# Mutating a nanobody against a Eubacteriales helix-turn-helix protein

A lone aspartate is the only acidic residue in the site studied here, a largely helical patch of lysines, small polar residues and hydrophobic side chains. The target is a helix-turn-helix domain-containing protein from Eubacteriales, possibly just one domain of it, and the binder is a 114-residue nanobody.

Target: MYYDAIETGRRIQKLRKGKGLTQEQLASLLKVTDRHIRSVESGERNASIDLLVSLSDIFNVSLDYLILGKQTRKQMKEEIHAMLENLSAMVERL

Starting nanobody: QVQLVESGGGLVQVGGSLRLSCVVSGSLFSNDILGWYRQAPGKRREMVADIISEKYIAYAGSVKGRFTISRDNAKKTSYLQMNNVKPEDTGVYYCRLLFSPAYWGQGTQVTVSS

Backbone model:
């Protein structure tokens, strides 16, 4: 099975939380209900193609990542850089 | 190292207009989500507007149609145009760069007088 609604929902939730958005805020940006975002993130409902395209645009990630979890080398580097920046910020607080 | 500086606050009469600015430094800014929040005395800080781009903008119901959020990526600046202001718009307005954790400015006071 290529599409896993639970895993796609987890990736959407991770991206949303990484940007500091509540489900309500993301829903408002996408002009859907917060209940719809909650259902998609939990895997109770499949994200529509239109929703996935909008999420790809908002989070600057590929549809392959959202749907299948496939990361390019470029996406991996960006994620590592973000982790390094977060670690540097934590060190500065010590 | 990320810093946000709000400006443009002040006194404004009911029905008037005011433009707030938020300059962001220490961030790439490009696909970051920018927000404006406000806090009246004795109340919780509440969302006013969020923007990613001209295509993805959200407003609180209480300001929709009266306030306009925009951004200028070249200047790393977010703007909040406040039109037809009401007494309930009085409060400290905060700029926010939406990360986890979120980055906040120090705020700019807006006071709506009758």
């Amino acid at each position: 099975m290529y599409y896993d609604a639970i895993e796609t929902g987890r990736r959407i939730q991770k991206l949303r939380k990484g940007k500091g958005l509540t489900q309500e805020q993301l829903a408002s940006l996408l002009k859907v209900t917060d209940r719809h975002i909650r259902s998609v993130e939990s895997g109770e409902r499949n994200a529509s193609i239109d929703l996935l395209v909008s999420l790809s645009d908002i989070f600057n990630v590929s549809l392959d990542y959202l749907i299948l979890g496939k990361q390019t080398r470029k996406q991996m580097k960006e994620e590592i850089h973000a982790m390094l920046e977060n670690l540097s910020a934590m060190v500065e607080r010590l | 190292q990320v810093q946000l500086v709000e400006s443009g606050g002040g006194l404004v009469q009911v029905g008037g207009s005011l433009r707030l600015s938020c300059v962001v430094s220490g961030s790439l800014f490009s696909n970051d989500i920018l927000g404006w929040y406000r806090q009246a005395p004795g109340k919780r800080r509440e969302m006013v507007a969020d923007i990613i781009s001209e295509k993805y903008i959200a407003y609180a119901g209480s300001v929709k149609g009266r306030f306009t959020i925009s951004r200028d990526n070249a200047k790393k600046t977010s703007y909040l145009q406040m039109n037809n202001v009401k007494p309930e718009d009085t409060g400290v307005y905060y700029c926010r760069l939406l990360f986890s954790p979120a980055y906040w400015g120090q705020g700019t006071q807006v006071t709506v007088s009758s």

All structures and mutation effects came from computational prediction, not measurement. Each step mutated the template, meaning the best design so far. Residues are numbered sequentially along each chain, not by an antibody scheme.

## Step 1: I33V

The nanobody's Ile33, in CDR1, had no assignable contacts because the starting design could not be placed reliably. With valine, predicted affinity rose. Val33 rested against target Leu21, suggesting that the shorter branched side chain fitted this hydrophobic spot better. The variant became the template.

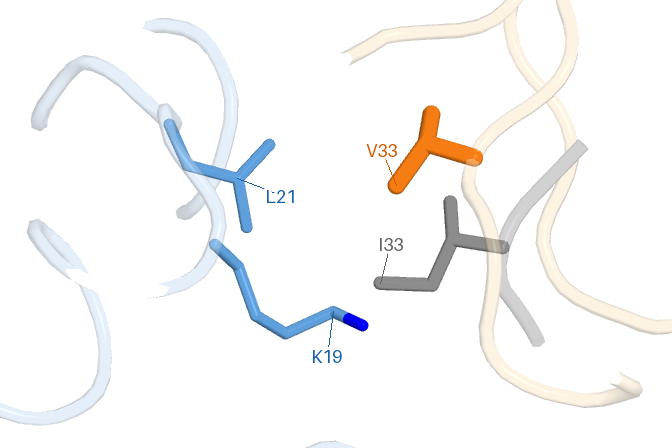
I33V near target Lys19 and Leu21, with the old side chain gray, the new one orange and target residues blue. Each close-up shows one of several predicted models, with close polar atoms joined by dashes; the text goes by what most predictions agree on, which may be fewer bonds.

## Step 2: I52E/I57R/A58I

In CDR2, Ile52 lay against target Leu29 and Ile58, Ile57 made a backbone hydrogen bond to target Lys31, and Ala58 touched target Ser28 and Leu29. The predicted effect was strongly negative, and the template stayed. No reliable pose remained. Glutamate on a hydrophobic patch, arginine near a lysine and added bulk at position 58 were all plausible causes.

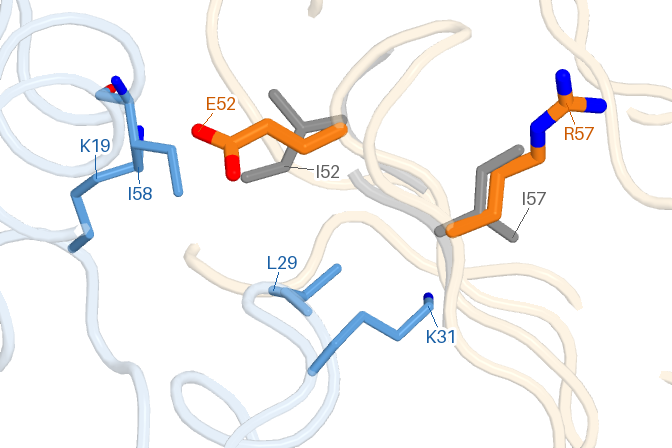
I52E and I57R laid onto the earlier pose, near target Lys19, Leu29, Lys31 and Ile58.

## Step 3: I57T

The nanobody's Ile57, bonded through its backbone to target Lys31, became threonine. Predicted affinity fell sharply, and the mutation was set aside. The binding mode became uncertain, which the contacts did not explain, since threonine retains the same backbone.

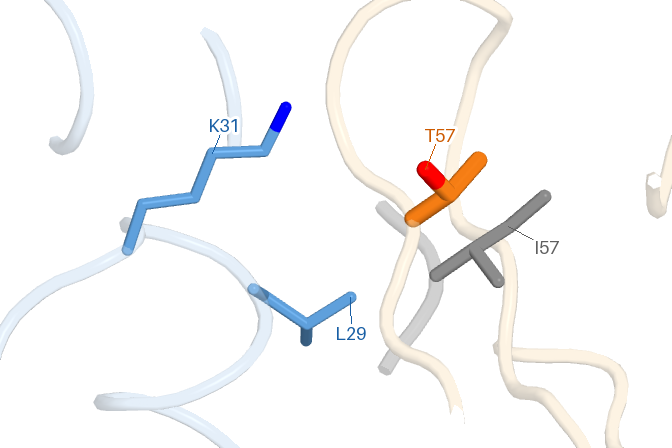
I57T beside target Leu29 and Lys31.

## Step 4: S100G

Ser100, in CDR3, had no consistent contact with the target. Glycine was predicted to weaken binding and was not adopted. The variant lacked a dependable pose, perhaps because glycine loosened the loop in this background.

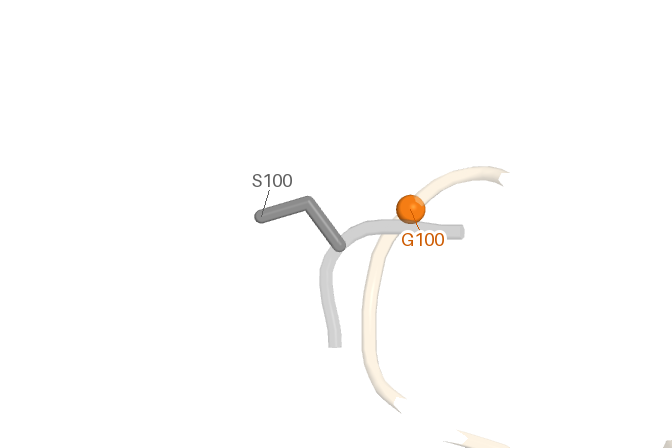
S100G laid onto the earlier pose, with no target residue close enough to draw.

## Step 5: K55Y

Lys55, in CDR2, formed a salt bridge with the site's aspartate, Asp57. With tyrosine, predicted affinity was far lower, so lysine stayed. The complex was no longer well defined, probably because a neutral ring cannot replace the charge pair.

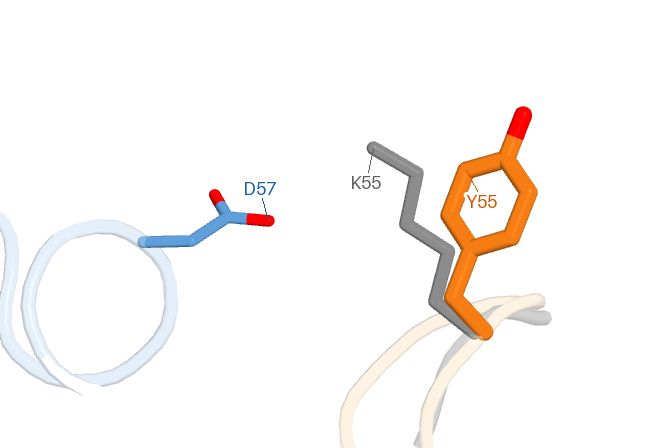
K55Y laid onto the earlier pose, beside target Asp57.

## Step 6: D32F

Asp32, in CDR1, paired with target Arg93. Phenylalanine was predicted to be damaging and was dropped. No convincing pose emerged, and the loss of the salt bridge was a likely reason.

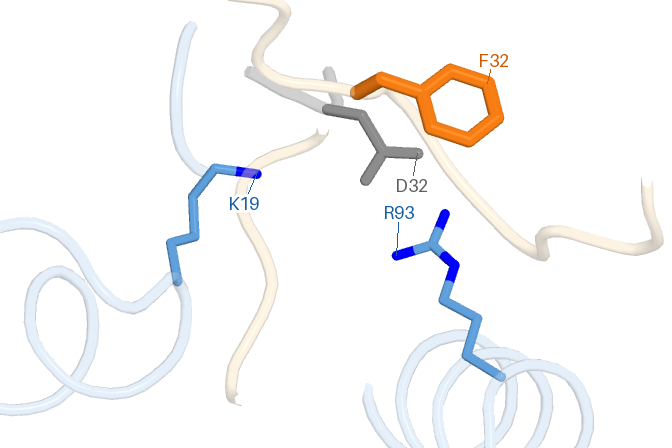
D32F laid onto the earlier pose, near target Lys19 and Arg93.

## Step 7: Y56F

Tyr56, in CDR2, nestled against target Leu30, Ser54, Asp57 and Ile58 and hydrogen-bonded to Asp57. Phenylalanine was predicted to weaken binding greatly, leaving the template unchanged. The nanobody could no longer be placed with confidence. Only the hydroxyl had been removed, which pointed to its bond with Asp57 as an anchor.

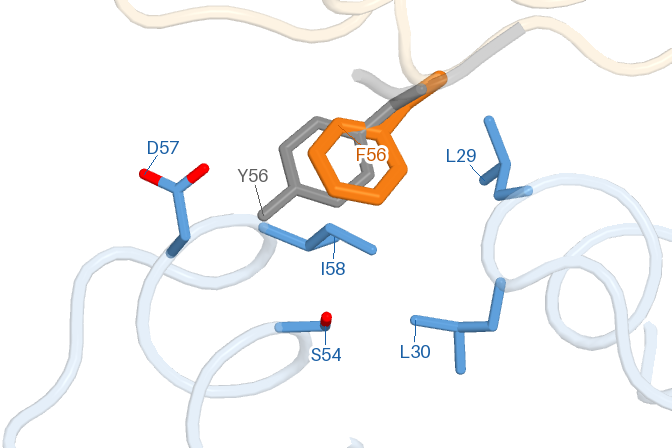
Y56F among target Leu29, Leu30, Ser54, Asp57 and Ile58.

## Step 8: I57T/S100G/P101I

The nanobody's Ile57 held the backbone bond to target Lys31, while Ser100 and Pro101 in CDR3 had no lasting contacts. Predicted affinity rose sharply, and this became the template. Thr57 kept the Lys31 bond, Gly100 gained a backbone-to-backbone hydrogen bond with target Lys19, and Ile101 made no stable contact.

I57T and S100G had each been unfavorable alone. Replacing proline may have let the glycine-bearing loop reach Lys19, but P101I was never tested separately, so the gain belonged to the combination.

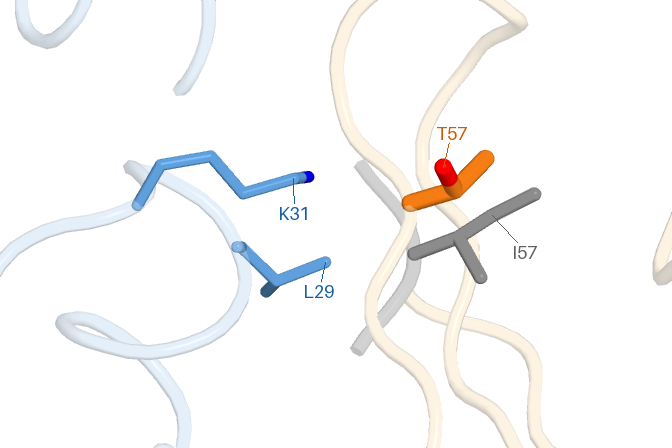
I57T, one of this step's mutations, beside target Leu29 and Lys31.

## Step 9: L28I

Leu28, in CDR1, did not consistently touch the target. Isoleucine was predicted to be tolerated, with essentially no change, and was not carried forward. It found no regular partner either, so this position probably contributed little directly.

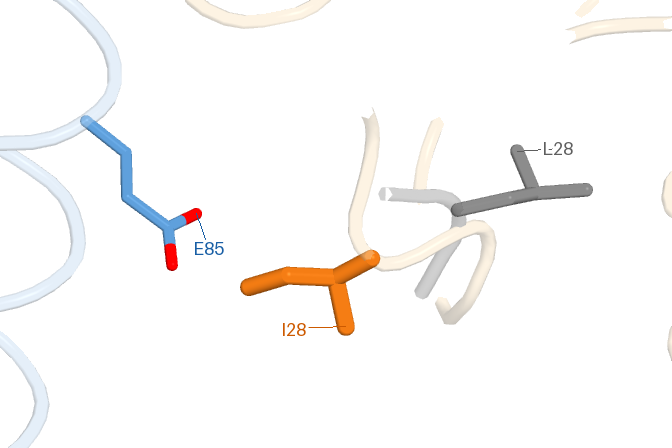
L28I near target Glu85.

## Step 10: Y56I/L98V/I101L

Tyr56 still packed on target Leu30, Ser54, Asp57 and Ile58, with its bond to Asp57. In CDR3, Leu98 lay on target Gly20 and Leu21, and Ile101 had no fixed partner. Predicted affinity fell steeply, and the variant was discarded. It had no reliable pose. Losing the tyrosine might have sufficed, given step 7, though the other mutations could have contributed.

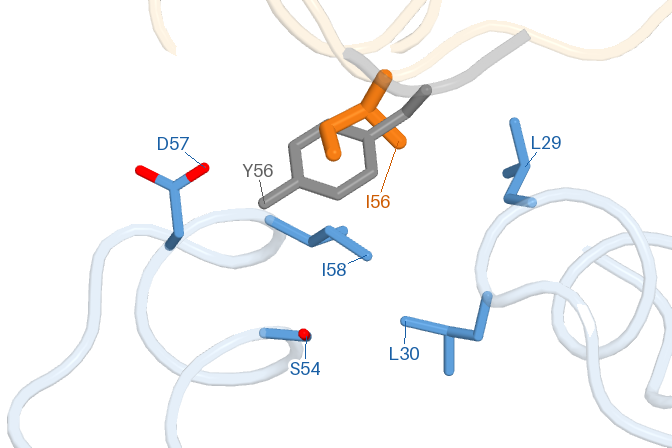
Y56I among target Leu29, Leu30, Ser54, Asp57 and Ile58.

## Step 11: A58P/F99V/A102L

Ala58 sat against target Ser28 and Leu29. In CDR3, Phe99 grazed target Lys19, Glu85, Asn86 and Ala89, while Ala102 had no persistent contact. The set was predicted to be highly damaging and was rejected. The pose became uncertain. Proline may have distorted the backbone beside the Lys31 bond, but its effect was not isolated.

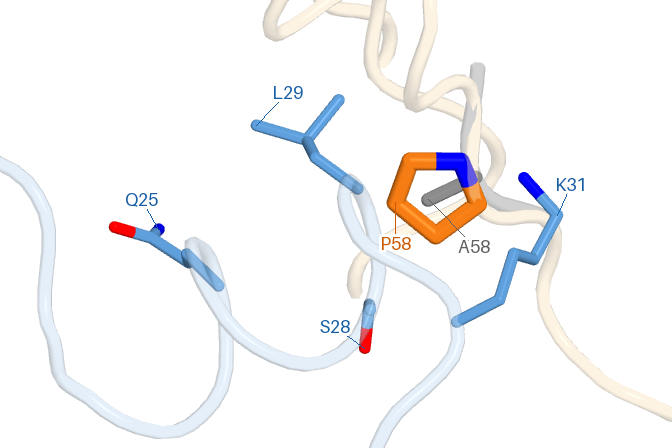
A58P laid onto the earlier pose, near target Gln25, Ser28, Leu29 and Lys31.

## Step 12: S27R/F29L/I51M

In CDR1, Ser27 had no regular partner and Phe29 leaned on target Glu85. Ile51, in CDR2, only brushed target Leu29. Predicted affinity was much lower, and the template stood. No clear binding mode survived, and these few contacts did not reveal which mutation was responsible.

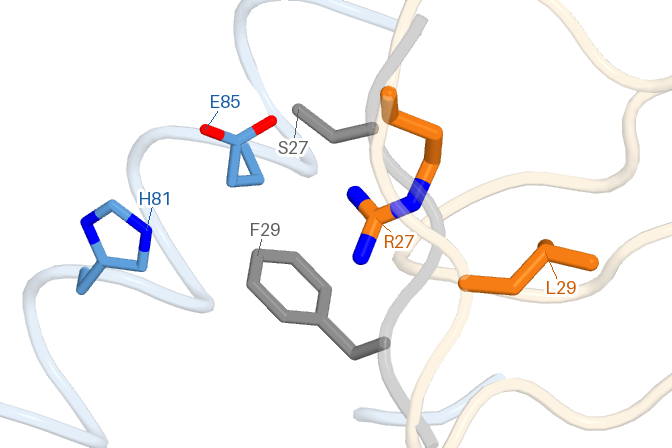
S27R and F29L laid onto the earlier pose, near target His81 and Glu85.

## Step 13: Y56K

Tyr56, packed on target Leu30, Ser54, Asp57 and Ile58 and hydrogen-bonded to Asp57, became lysine. The predicted effect was strongly negative, so tyrosine remained. The variant could not be placed reliably. Although lysine could in principle pair with Asp57, the spot apparently needed both ring and hydroxyl.

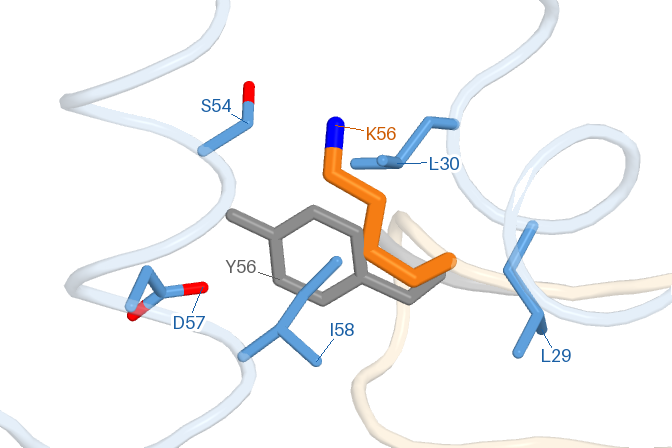
Y56K among target Leu29, Leu30, Ser54, Asp57 and Ile58.

## Step 14: Y103F

Tyr103, in CDR3, rested on target Arg93. With phenylalanine, predicted affinity was about level, and the template was kept. Phe103 touched both Arg93 and Leu94 of the target, so this hydroxyl seemed dispensable, unlike that of Tyr56.

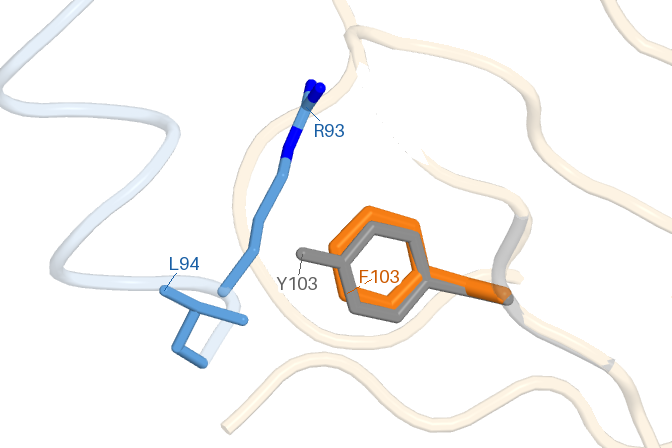
Y103F near target Arg93 and Leu94, with the old binder laid onto the new pose.

## Step 15: L98M

Leu98 covered target Gly20 and Leu21. Methionine was predicted to weaken binding substantially and was not retained. Met98 touched only Gly20, and Gly100 lost its backbone bond to target Lys19. Leucine's branched shape probably both fitted Leu21 and held the loop in place.

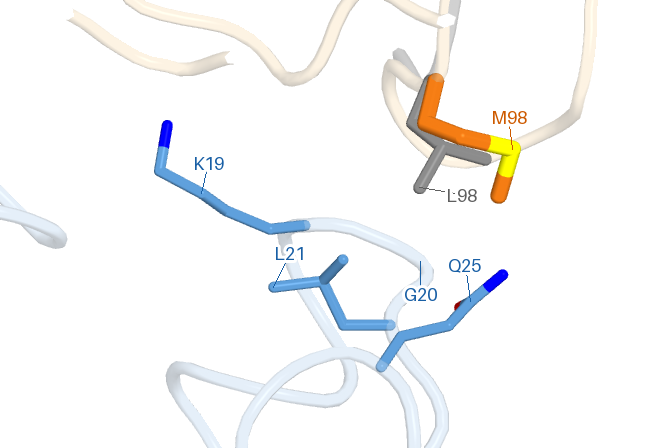
L98M beside target Lys19, Gly20, Leu21 and Gln25.

## Step 16: F99M

Phe99 made glancing contact with target Lys19, Glu85, Asn86 and Ala89. Methionine was predicted to be advantageous, and the variant became the template. Met99 merely skimmed Lys19, so new contacts did not explain the gain. A flexible side chain may have been easier to accommodate than the ring.

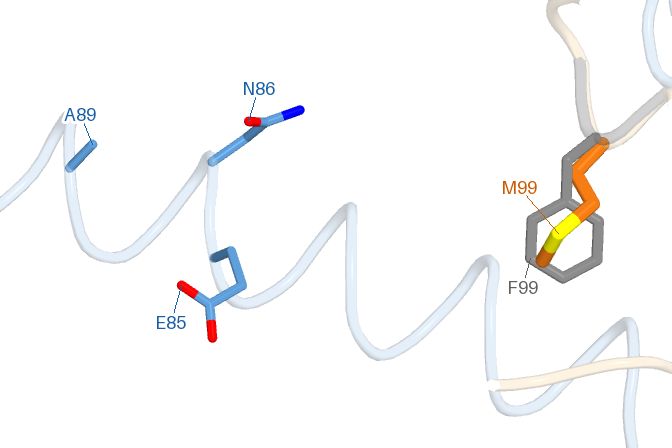
F99M near target Glu85, Asn86 and Ala89.

## Step 17: A58I

The nanobody's Ala58, against target Ser28 and Leu29, became isoleucine. Predicted affinity dropped sharply, and alanine was kept. The new side chain met target Gln25 and Leu29, and the pose shifted.

The nanobody lost the hydrogen bonds from Asn31 to the target's Ile58 backbone and from Tyr37 to target Gln25. Its Val33 left target Leu21 and, along with Ile52, settled on target Lys19, while its Leu28 reached target His81. The extra bulk probably pushed the binder out of register.

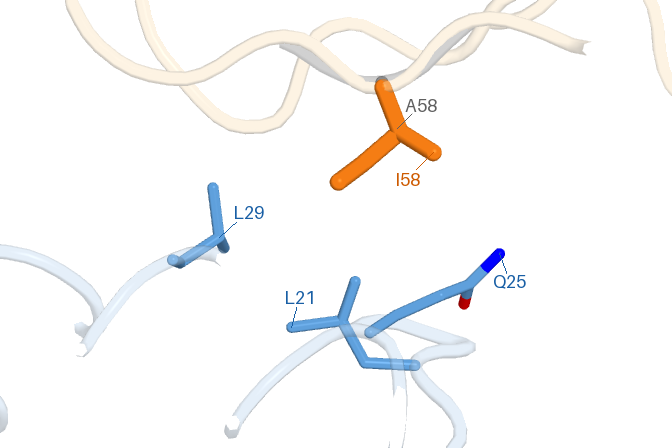
A58I near target Leu21, Gln25 and Leu29, with the old binder laid onto the new pose.

## Step 18: L98D

In this template, Leu98 packed against target Leu21. With aspartate, the predicted effect was severely negative, and the mutation was dropped. Asp98 lay on target Lys19 and Gly20, the Gly100 backbone bond moved from target Lys19 to Gly18, and Tyr56 lost touch with target Leu30. As with methionine, losing the fit against Leu21 appeared to displace CDR3.

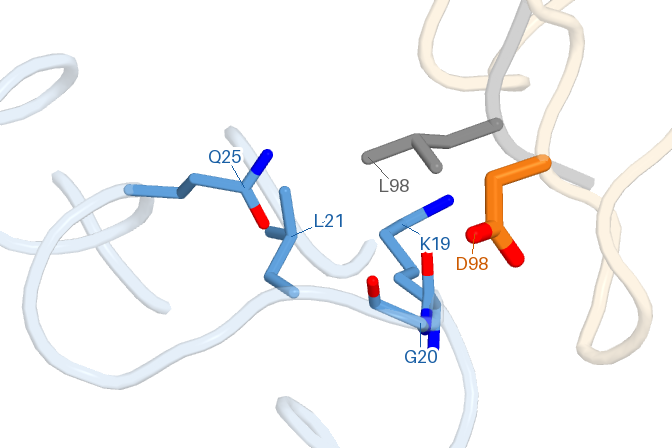
L98D beside target Lys19, Gly20, Leu21 and Gln25.

## The resulting design

The best design came from step 16 and carried I33V/I57T/F99M/S100G/P101I. It had a confidently modelled interface and far higher predicted affinity than the starting nanobody.

Final nanobody: QVQLVESGGGLVQVGGSLRLSCVVSGSLFSNDVLGWYRQAPGKRREMVADIISEKYTAYAGSVKGRFTISRDNAKKTSYLQMNNVKPEDTGVYYCRLLMGIAYWGQGTQVTVSS

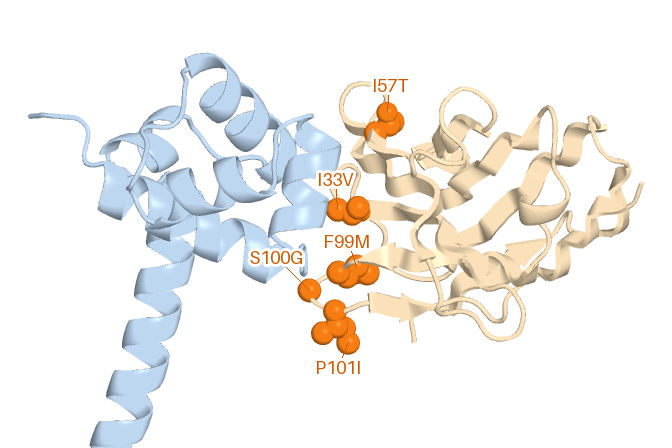
The final complex, with the target pale blue, the nanobody pale orange and side chains that differ from the start as orange spheres.

## What the target wants

The predictions favor two CDR2 partners for target Asp57: a positive Lys55, and Tyr56 with both ring and hydroxyl. Nearby, the modelled interface uses hydrophobic Ile52 against target Leu29 and Ile58, a small Ala58 against target Ser28 and Leu29, and the backbone of Thr57 at target Lys31.

At target Leu21, they favor the branched hydrophobic side chains of Val33 and Leu98. Target Lys19 takes backbone hydrogen bonds from Asn31 and Gly100, though glycine helped only as part of I57T/S100G/P101I. Asn31 also bonds to the target's Ile58 backbone, and framework Tyr37 to target Gln25. Methionine is preferred to phenylalanine at position 99, while positions 28 and 103 tolerated conservative swaps.

The predictions argue against removing the nanobody's charges at 32 and 55, replacing Tyr56, enlarging Ala58, or exchanging Leu98 for an unbranched or charged residue.